Q: Which surface of the target, a tail fiber assembly protein from Enterobacteriaceae, does this 81-residue minibinder cover?

The target: MSKIYAVIENGMVINVIVWDGKASMGWGGDQLAIQILQSGTGTSAPTPGIGWSYANGVFTPPPSPPLTPENIAAKNLAQAQAAYNVATSKITALNEQIADADYAGTTEAEVSAALISWTDYRKQLRAYIKTGDGRLALPVVQAM

The starting binder: SNYEVILRKEKTIKVRGEKRKLTAELLKFSKGGYRIRVELHPNEYGEGYTINQPIFAKSEKEAKEKFDEALEIMVDYIENQ

In silico complex, binder last:
């Protein structure tokens, strides 16, 4: 019988409550309670919560908070891992071009140079990830 | 406010694969009435919040029962956020 409701004041979700939809909760005159649906389709739509905006029947997530040093560090490590995976894909493709002697409209010299560059970048990313220290500057790939 | 914490529970829960600390308290007010206060403690990114609401009960026993029921629903909501 009791469900989860967002309590909204001035277009902002200020509280989340368990409520049967009937009991008086001592609302202010400008407060609204909107049910948060229990059987969300789950993974594709985030569930509203405290700090979200509400207007015209629509919940909107808050903007991302300003990054703290800890948030920046975590983001950098995640970016390094993603970049490592991309570099691996590039290296694999370049090695296949060399093995096939088919340079996809370029030259063997250009493919070999790209392979060296991506390999060096991936080595830097591996070292960065091993430090576990996302406060360090992220390695960058050399375009030349 | 003049209140007493008459029940306190601590839980470790998972939210999107991250372990989070949750504290739930049943408050009894000297002027009458009960409230549940649930805090999701901040993670390393400073993300956390508090849920606070009345519990309507005629006795401390009923308040404890309603606290447990509300907490179950709140934890399910939080875990699936």
């Amino acid at each position: 019988m009791s469900k989860i409701y967002a309590v909204i004041e001035n277009g902002m979700v200020i509280n989340v409550i368990v409520w049967d939809g009937k009991a008086s909760m001592g609302w202010g005159g400008d407060q609204l309670a909107i049910q948060i649906l229990q059987s969300g389709t789950g993974t594709s739509a985030p569930t509203p919560g405290i700090g979200w905006s509400y207007a015209n029947g629509v919940f909107t997530p808050p903007p991302s908070p300003p990054l703290t040093p800890e948030n920046i560090a975590a983001k950098n490590l995640a970016q390094a891992q993603a970049a490592y995976n991309v570099a691996t894909s590039k290296i694999t493709a370049l090695n296949e071009q060399i093995a096939d002697a088919d340079y996809a409209g370029t030259t063997e010299a250009e493919v070999s140079a790209a392979l060296i560059s991506w390999t060096d970048y991936r080595k830097q990313l591996r070292a960065y990830i091993k430090t576990g220290d996302g406060r360090l500057a992220l390695p960058v790939v050399q375009a030349m | 406010s003049n209140y007493e914490v008459i029940l306190r529970k601590e839980k470790t829960i998972k939210v999107r694969g991250e372990k989070r600390k949750l504290t739930a308290e049943l408050l009894k007010f000297s002027k009458g009435g009960y409230r549940i206060r649930v805090e999701l403690h901040p993670n390393e990114y400073g993300e956390g919040y508090t849920i606070n609401q009345p519990i309507f009960a005629k006795s401390e026993k009923e308040a404890k029962e309603k606290f447990d029921e509300a907490l179950e629903i709140m934890v399910d909501y939080i875990e699936n956020q």

A: A largely hydrophobic patch around the target's N15–V18 strand. The binder's fourth strand runs alongside it, with N52 hydrogen-bonding to target N15 through the backbone, while the binder's helix lies against target I4, V16, V18, I36 and T47. All structures and binding outcomes here are computed, not measured.

Q: What happens with the binder swaps P54→D and M74→A together?

A: Predicted binding is greatly reduced. P54, on the fourth strand, rests against target M25, and helical M74 against target V18; the mutant has no reliable pose. Adding charge and removing bulk could both spoil hydrophobic contacts, but their effects can't be separated.

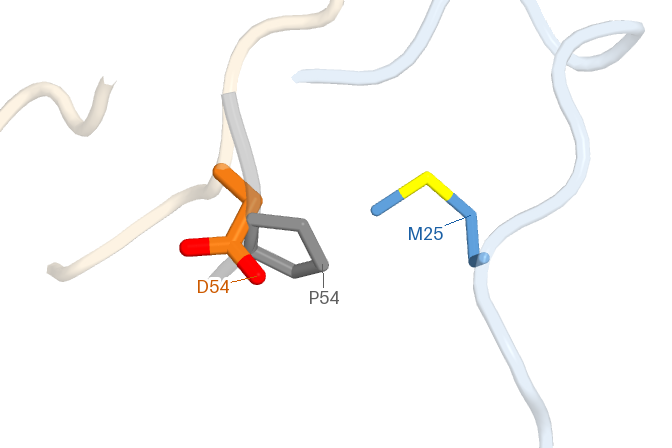
P54→D beside target M25, with the old side chain gray, the new one orange and target residues blue. The close-ups each come from a single predicted structure, whose polar contacts are dashed; only those that persist from model to model count as bonds in the text.

Q: And E79→K, in the binder's helix?

A: Computed binding is essentially unchanged. Neither residue makes lasting contact with the target, which probably explains why reversing the charge matters so little.

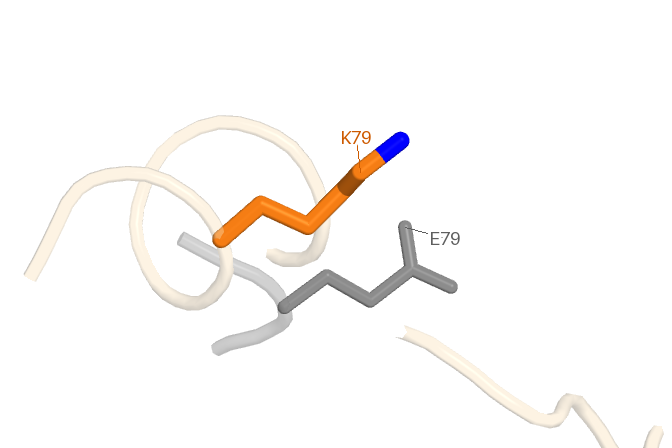
E79→K, with no target residue near enough to draw.

Q: What about E44→L, in a binder loop?

A: It comes out ahead in the prediction and becomes the incumbent. E44 has no steady partner, whereas leucine grazes target N71, A74 and A78, and binder Y45 gains contact with target L67. A nonpolar side chain may help the loop settle against the target's helix.

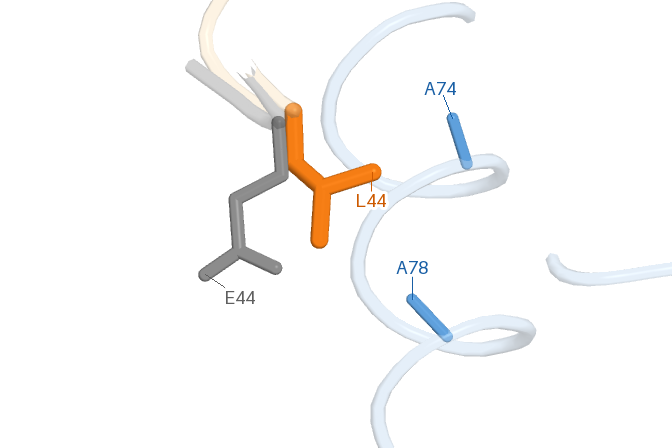
E44→L near target A74 and A78, with the old binder overlaid on the new pose.

Q: How do Q53→V and E60→R fare together?

A: Computed binding goes down sharply, and no dependable pose remains. On the fourth strand, Q53 lies against target I17 and V18 and hydrogen-bonds to the V18 backbone, which a valine side chain cannot do. Helical E60 has no steady target contact, so Q53→V is the likelier cause, though it isn't isolated.

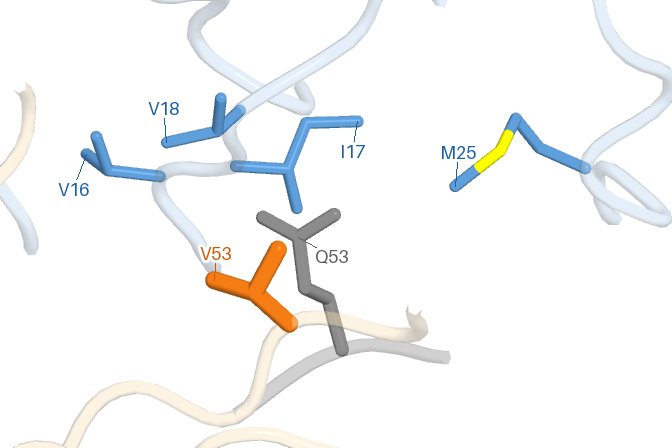
Q53→V among target V16, I17, V18 and M25.

Q: What does Q81→L do at the binder's C-terminus?

A: Predicted binding is reduced. Glutamine brushes target T47, P48 and G49, while leucine sits more firmly on T47. Binder Y49 gains a hydrogen bond to the target's I50 backbone and binder I73 reaches target S2, but binder Y45 loses target L67. That loss may outweigh the gains.

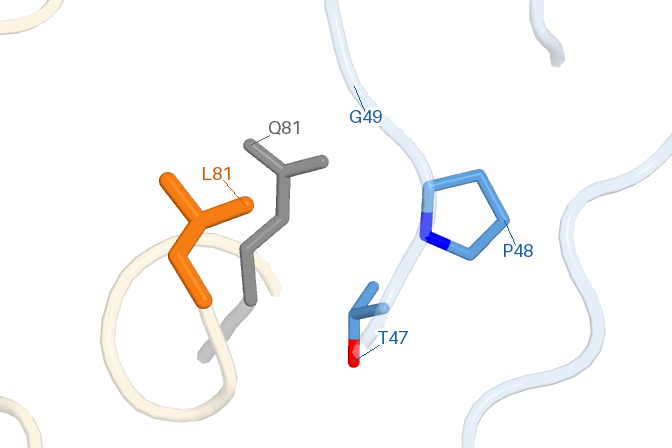
Q81→L beside target T47, P48 and G49.

Q: Take Y45→K with P54→V.

A: This mutant falls behind in the prediction. The loop's Y45 leans on target L67 and K75, whereas lysine only skims target P65, and valine gives up proline's contact with target M25. Binder A70 and I73 pick up target V18 and S2, apparently too little compensation. Either swap could be responsible.

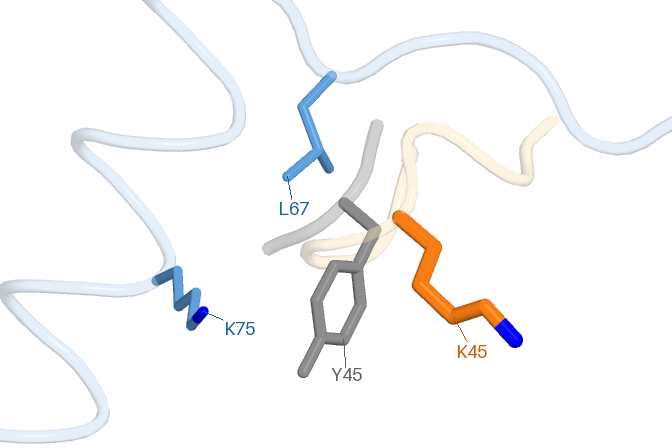
Y45→K with target L67 and K75.

Q: What about M74→L alone?

A: Predicted binding holds level. Leucine covers target V18 as methionine does, consistent with one medium-sized hydrophobic side chain standing in for another. The incumbent keeps M74.

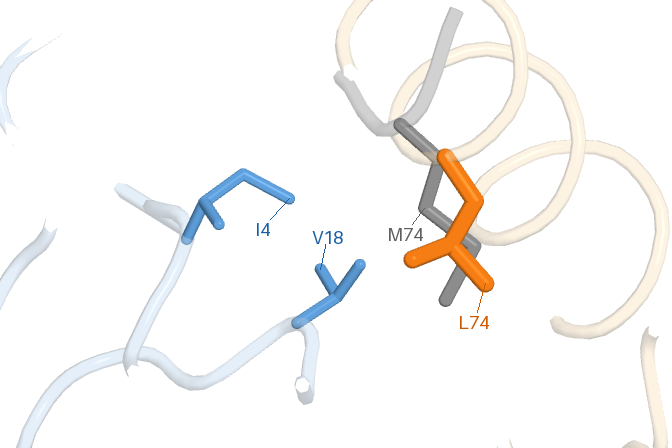
M74→L next to target I4 and V18.

Q: And A70→Y, a turn earlier in that helix?

A: Again, computed binding is about the same. Alanine hardly reaches target V18 and tyrosine rests against it, but the fuller contact brings no clear benefit, so the swap isn't kept.

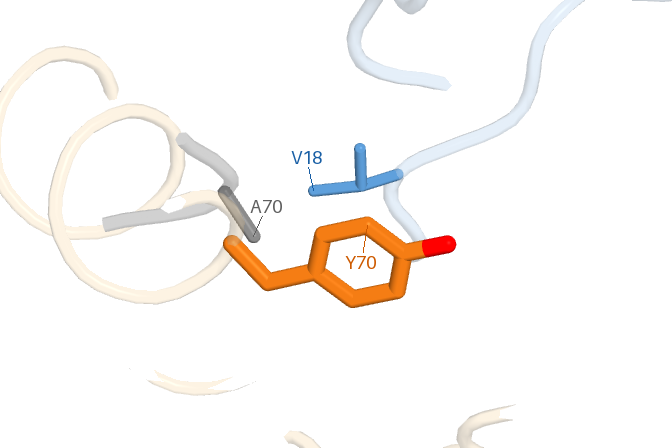
A70→Y next to target V18.

Q: How does the helix take I73→F plus M74→E?

A: The mutant comes out far behind in the prediction, with no trustworthy pose. I73 normally meets target I4 and V18, and M74 meets V18. Phenylalanine may crowd the patch, and glutamate brings charge to a nonpolar surface; neither is tested alone.

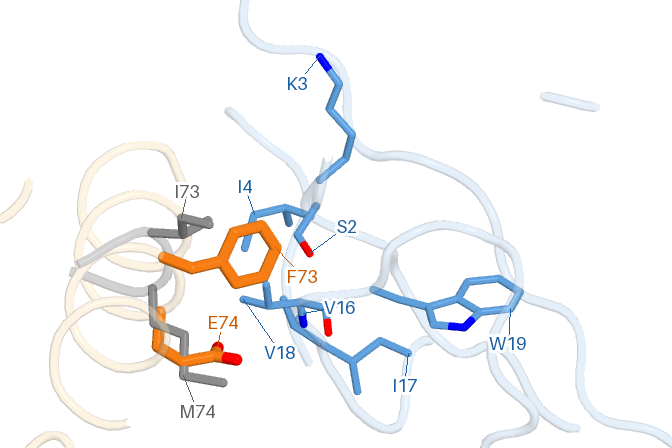
I73→F and M74→E overlaid on the earlier design's pose, by target S2, K3, I4 and V16–W19.

Q: What if A70→Y and M74→L are combined?

A: Predicted binding is improved, and both swaps enter the incumbent. Tyrosine turns a marginal contact with target V18 into a full one, and leucine maintains methionine's. Since neither helps detectably alone, they may fit around V18 better as a pair, or two small gains may add up.

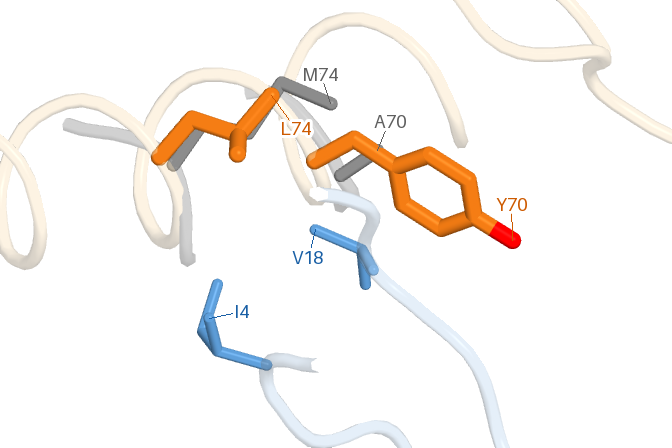
A70→Y and M74→L with target I4 and V18.

Q: What follows from N43→D, in the binder's loop?

A: Computed binding stays about where it is. Neither side chain holds on to the target. Neighboring L44 settles against target A74, but without a clear gain the incumbent stands.

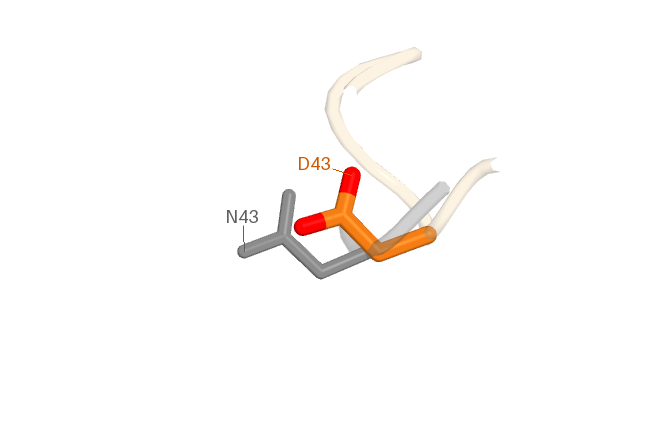
N43→D, with no target residue in drawing range.

Q: And I51→L with Q53→A, both on the fourth strand?

A: Computed binding goes down. Leucine keeps isoleucine's contact with target V16 and adds target I50. Alanine still touches target I17 but loses V18 and the hydrogen bond. Elsewhere, binder F56 gains target W19 and binder E47 loses target P65. Shortening Q53 is the plausible cause, though the pairing leaves that open.

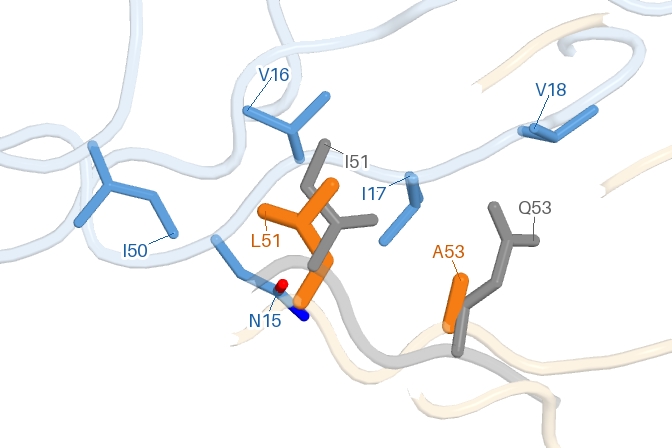
I51→L and Q53→A along target N15–V18 and I50.

Q: How about Q53→E by itself?

A: Predicted binding is reduced. Glutamate is modelled with the same I17 and V18 contacts and backbone hydrogen bond, and only binder E47's contact with target P65 disappears, so the contacts explain little. Chemically, glutamate lacks the amide NH₂ that can donate to a backbone carbonyl, and its charge may be costly to bury.

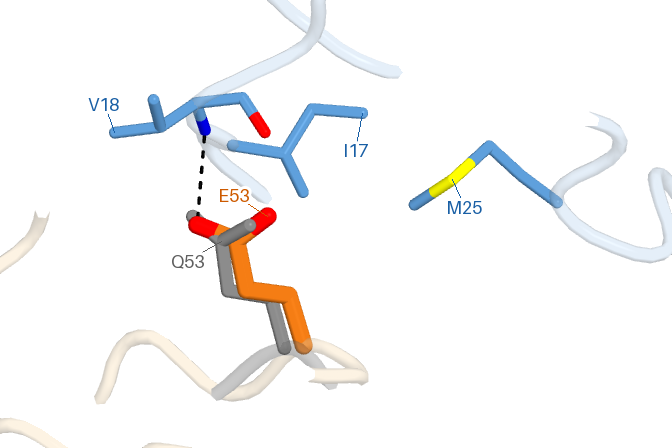
Q53→E with target I17, V18 and M25.

Q: What does I36→G do in the binder's third strand?

A: Computed binding goes up, making this the incumbent. Neither residue has a steady target contact, although binder P54 now also meets target I17. Removing the side chain might let the sheet adjust, but the contacts don't establish why it helps.

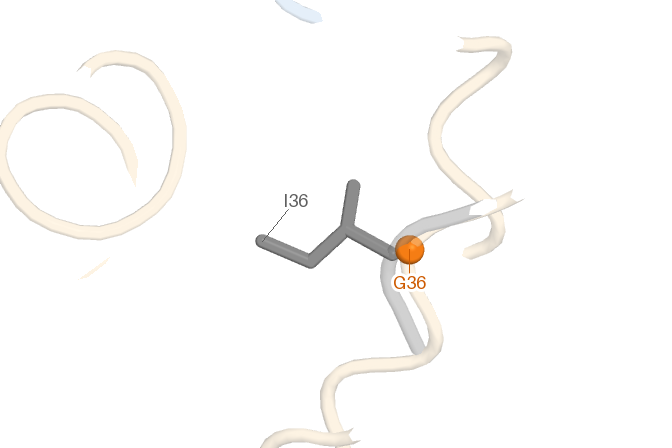
Binder I36→G, with no target residue close enough to show.

Q: And Q53→Y?

A: Predicted binding is reduced by a wide margin. Tyrosine retains target I17 but loses V18 and the hydrogen bond, and binder P54 slips off I17. New contacts from binder F56 to target A23 and binder L74 to target I4, plus a hydrogen bond from binder Q81 to the target's P48 backbone, don't compensate. Taken together, the swaps at 53 suggest a need for both glutamine's size and its neutral amide.

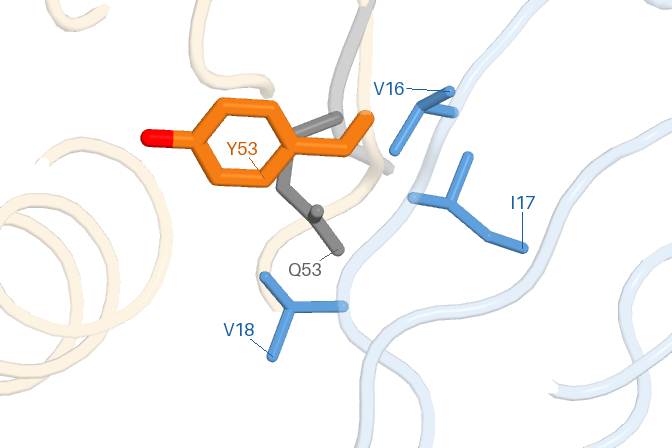
Q53→Y against target V16, I17 and V18.

Q: What about E47→D, in the binder's loop?

A: Predicted binding is practically unchanged. The shorter aspartate drops glutamate's faint contact with target P65, which apparently contributes little. The incumbent keeps E47.

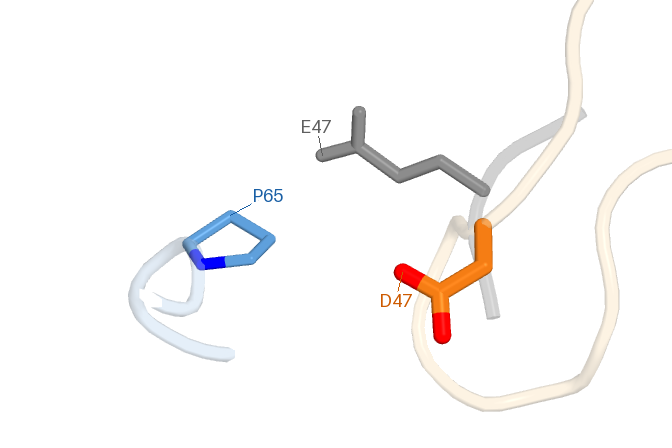
E47→D near target P65.

Q: And N80→T, in the binder's helix?

A: It finishes level in the prediction and isn't kept. Asparagine lightly touches target Q38 and T47, while threonine hydrogen-bonds to Q38. A bond at the interface's edge may simply replace one to water.

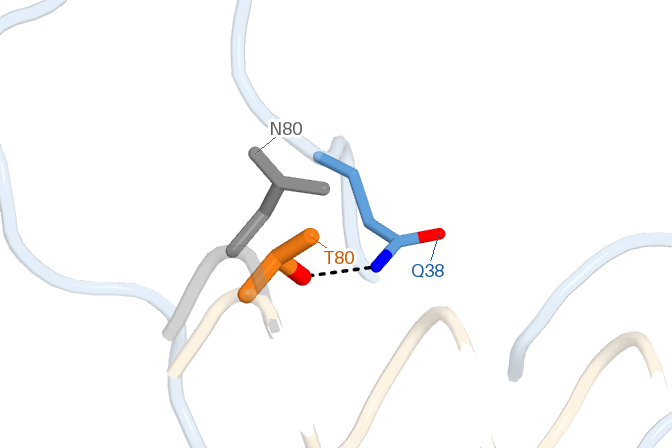
N80→T beside target Q38.

Q: Which design is best overall?

A: The incumbent carrying I36→G, E44→L, A70→Y and M74→L. It comes out far ahead of the start in the prediction, with a confidently modelled interface.

Its sequence: SNYEVILRKEKTIKVRGEKRKLTAELLKFSKGGYRGRVELHPNLYGEGYTINQPIFAKSEKEAKEKFDEYLEILVDYIENQ

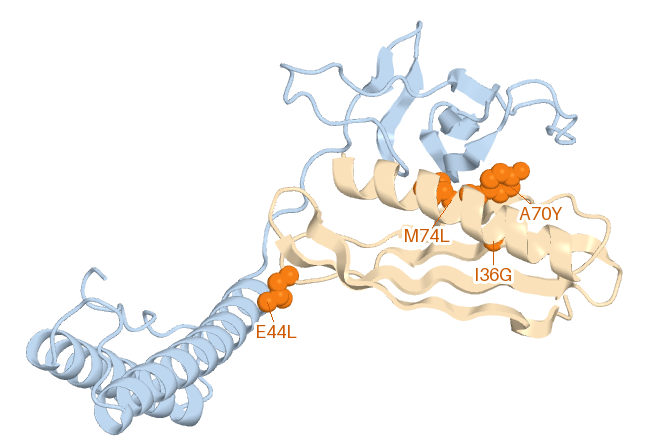
The final complex, with the target pale blue, the binder pale orange and side chains that differ from the start as orange spheres.

Q: So what does this target want from a binder?

A: The predictions favor a strand along target N15–V18, with a backbone hydrogen bond from binder N52 and glutamine at 53 bonding to the V18 backbone. Around these, binder Y49, I51, P54 and F56 supply hydrophobic cover for target I50, V16, I17 and M25.

On the binder's helix, they favor Y70 and L74 together over target V18, alongside I73. Binder Y77, never varied, spans target I4, V16, I36 and T47 and hydrogen-bonds to the P48 backbone. In the loop, leucine at 44 and tyrosine at 45 extend the interface to target K75. Glycine at binder position 36 is favored for unclear reasons.

The predictions argue against replacing Q53, even with glutamate, and against leucine at 81. With less certainty, because those swaps come in pairs, they disfavor losing Y45 or P54, enlarging I73, and putting a tiny or charged side chain at 74.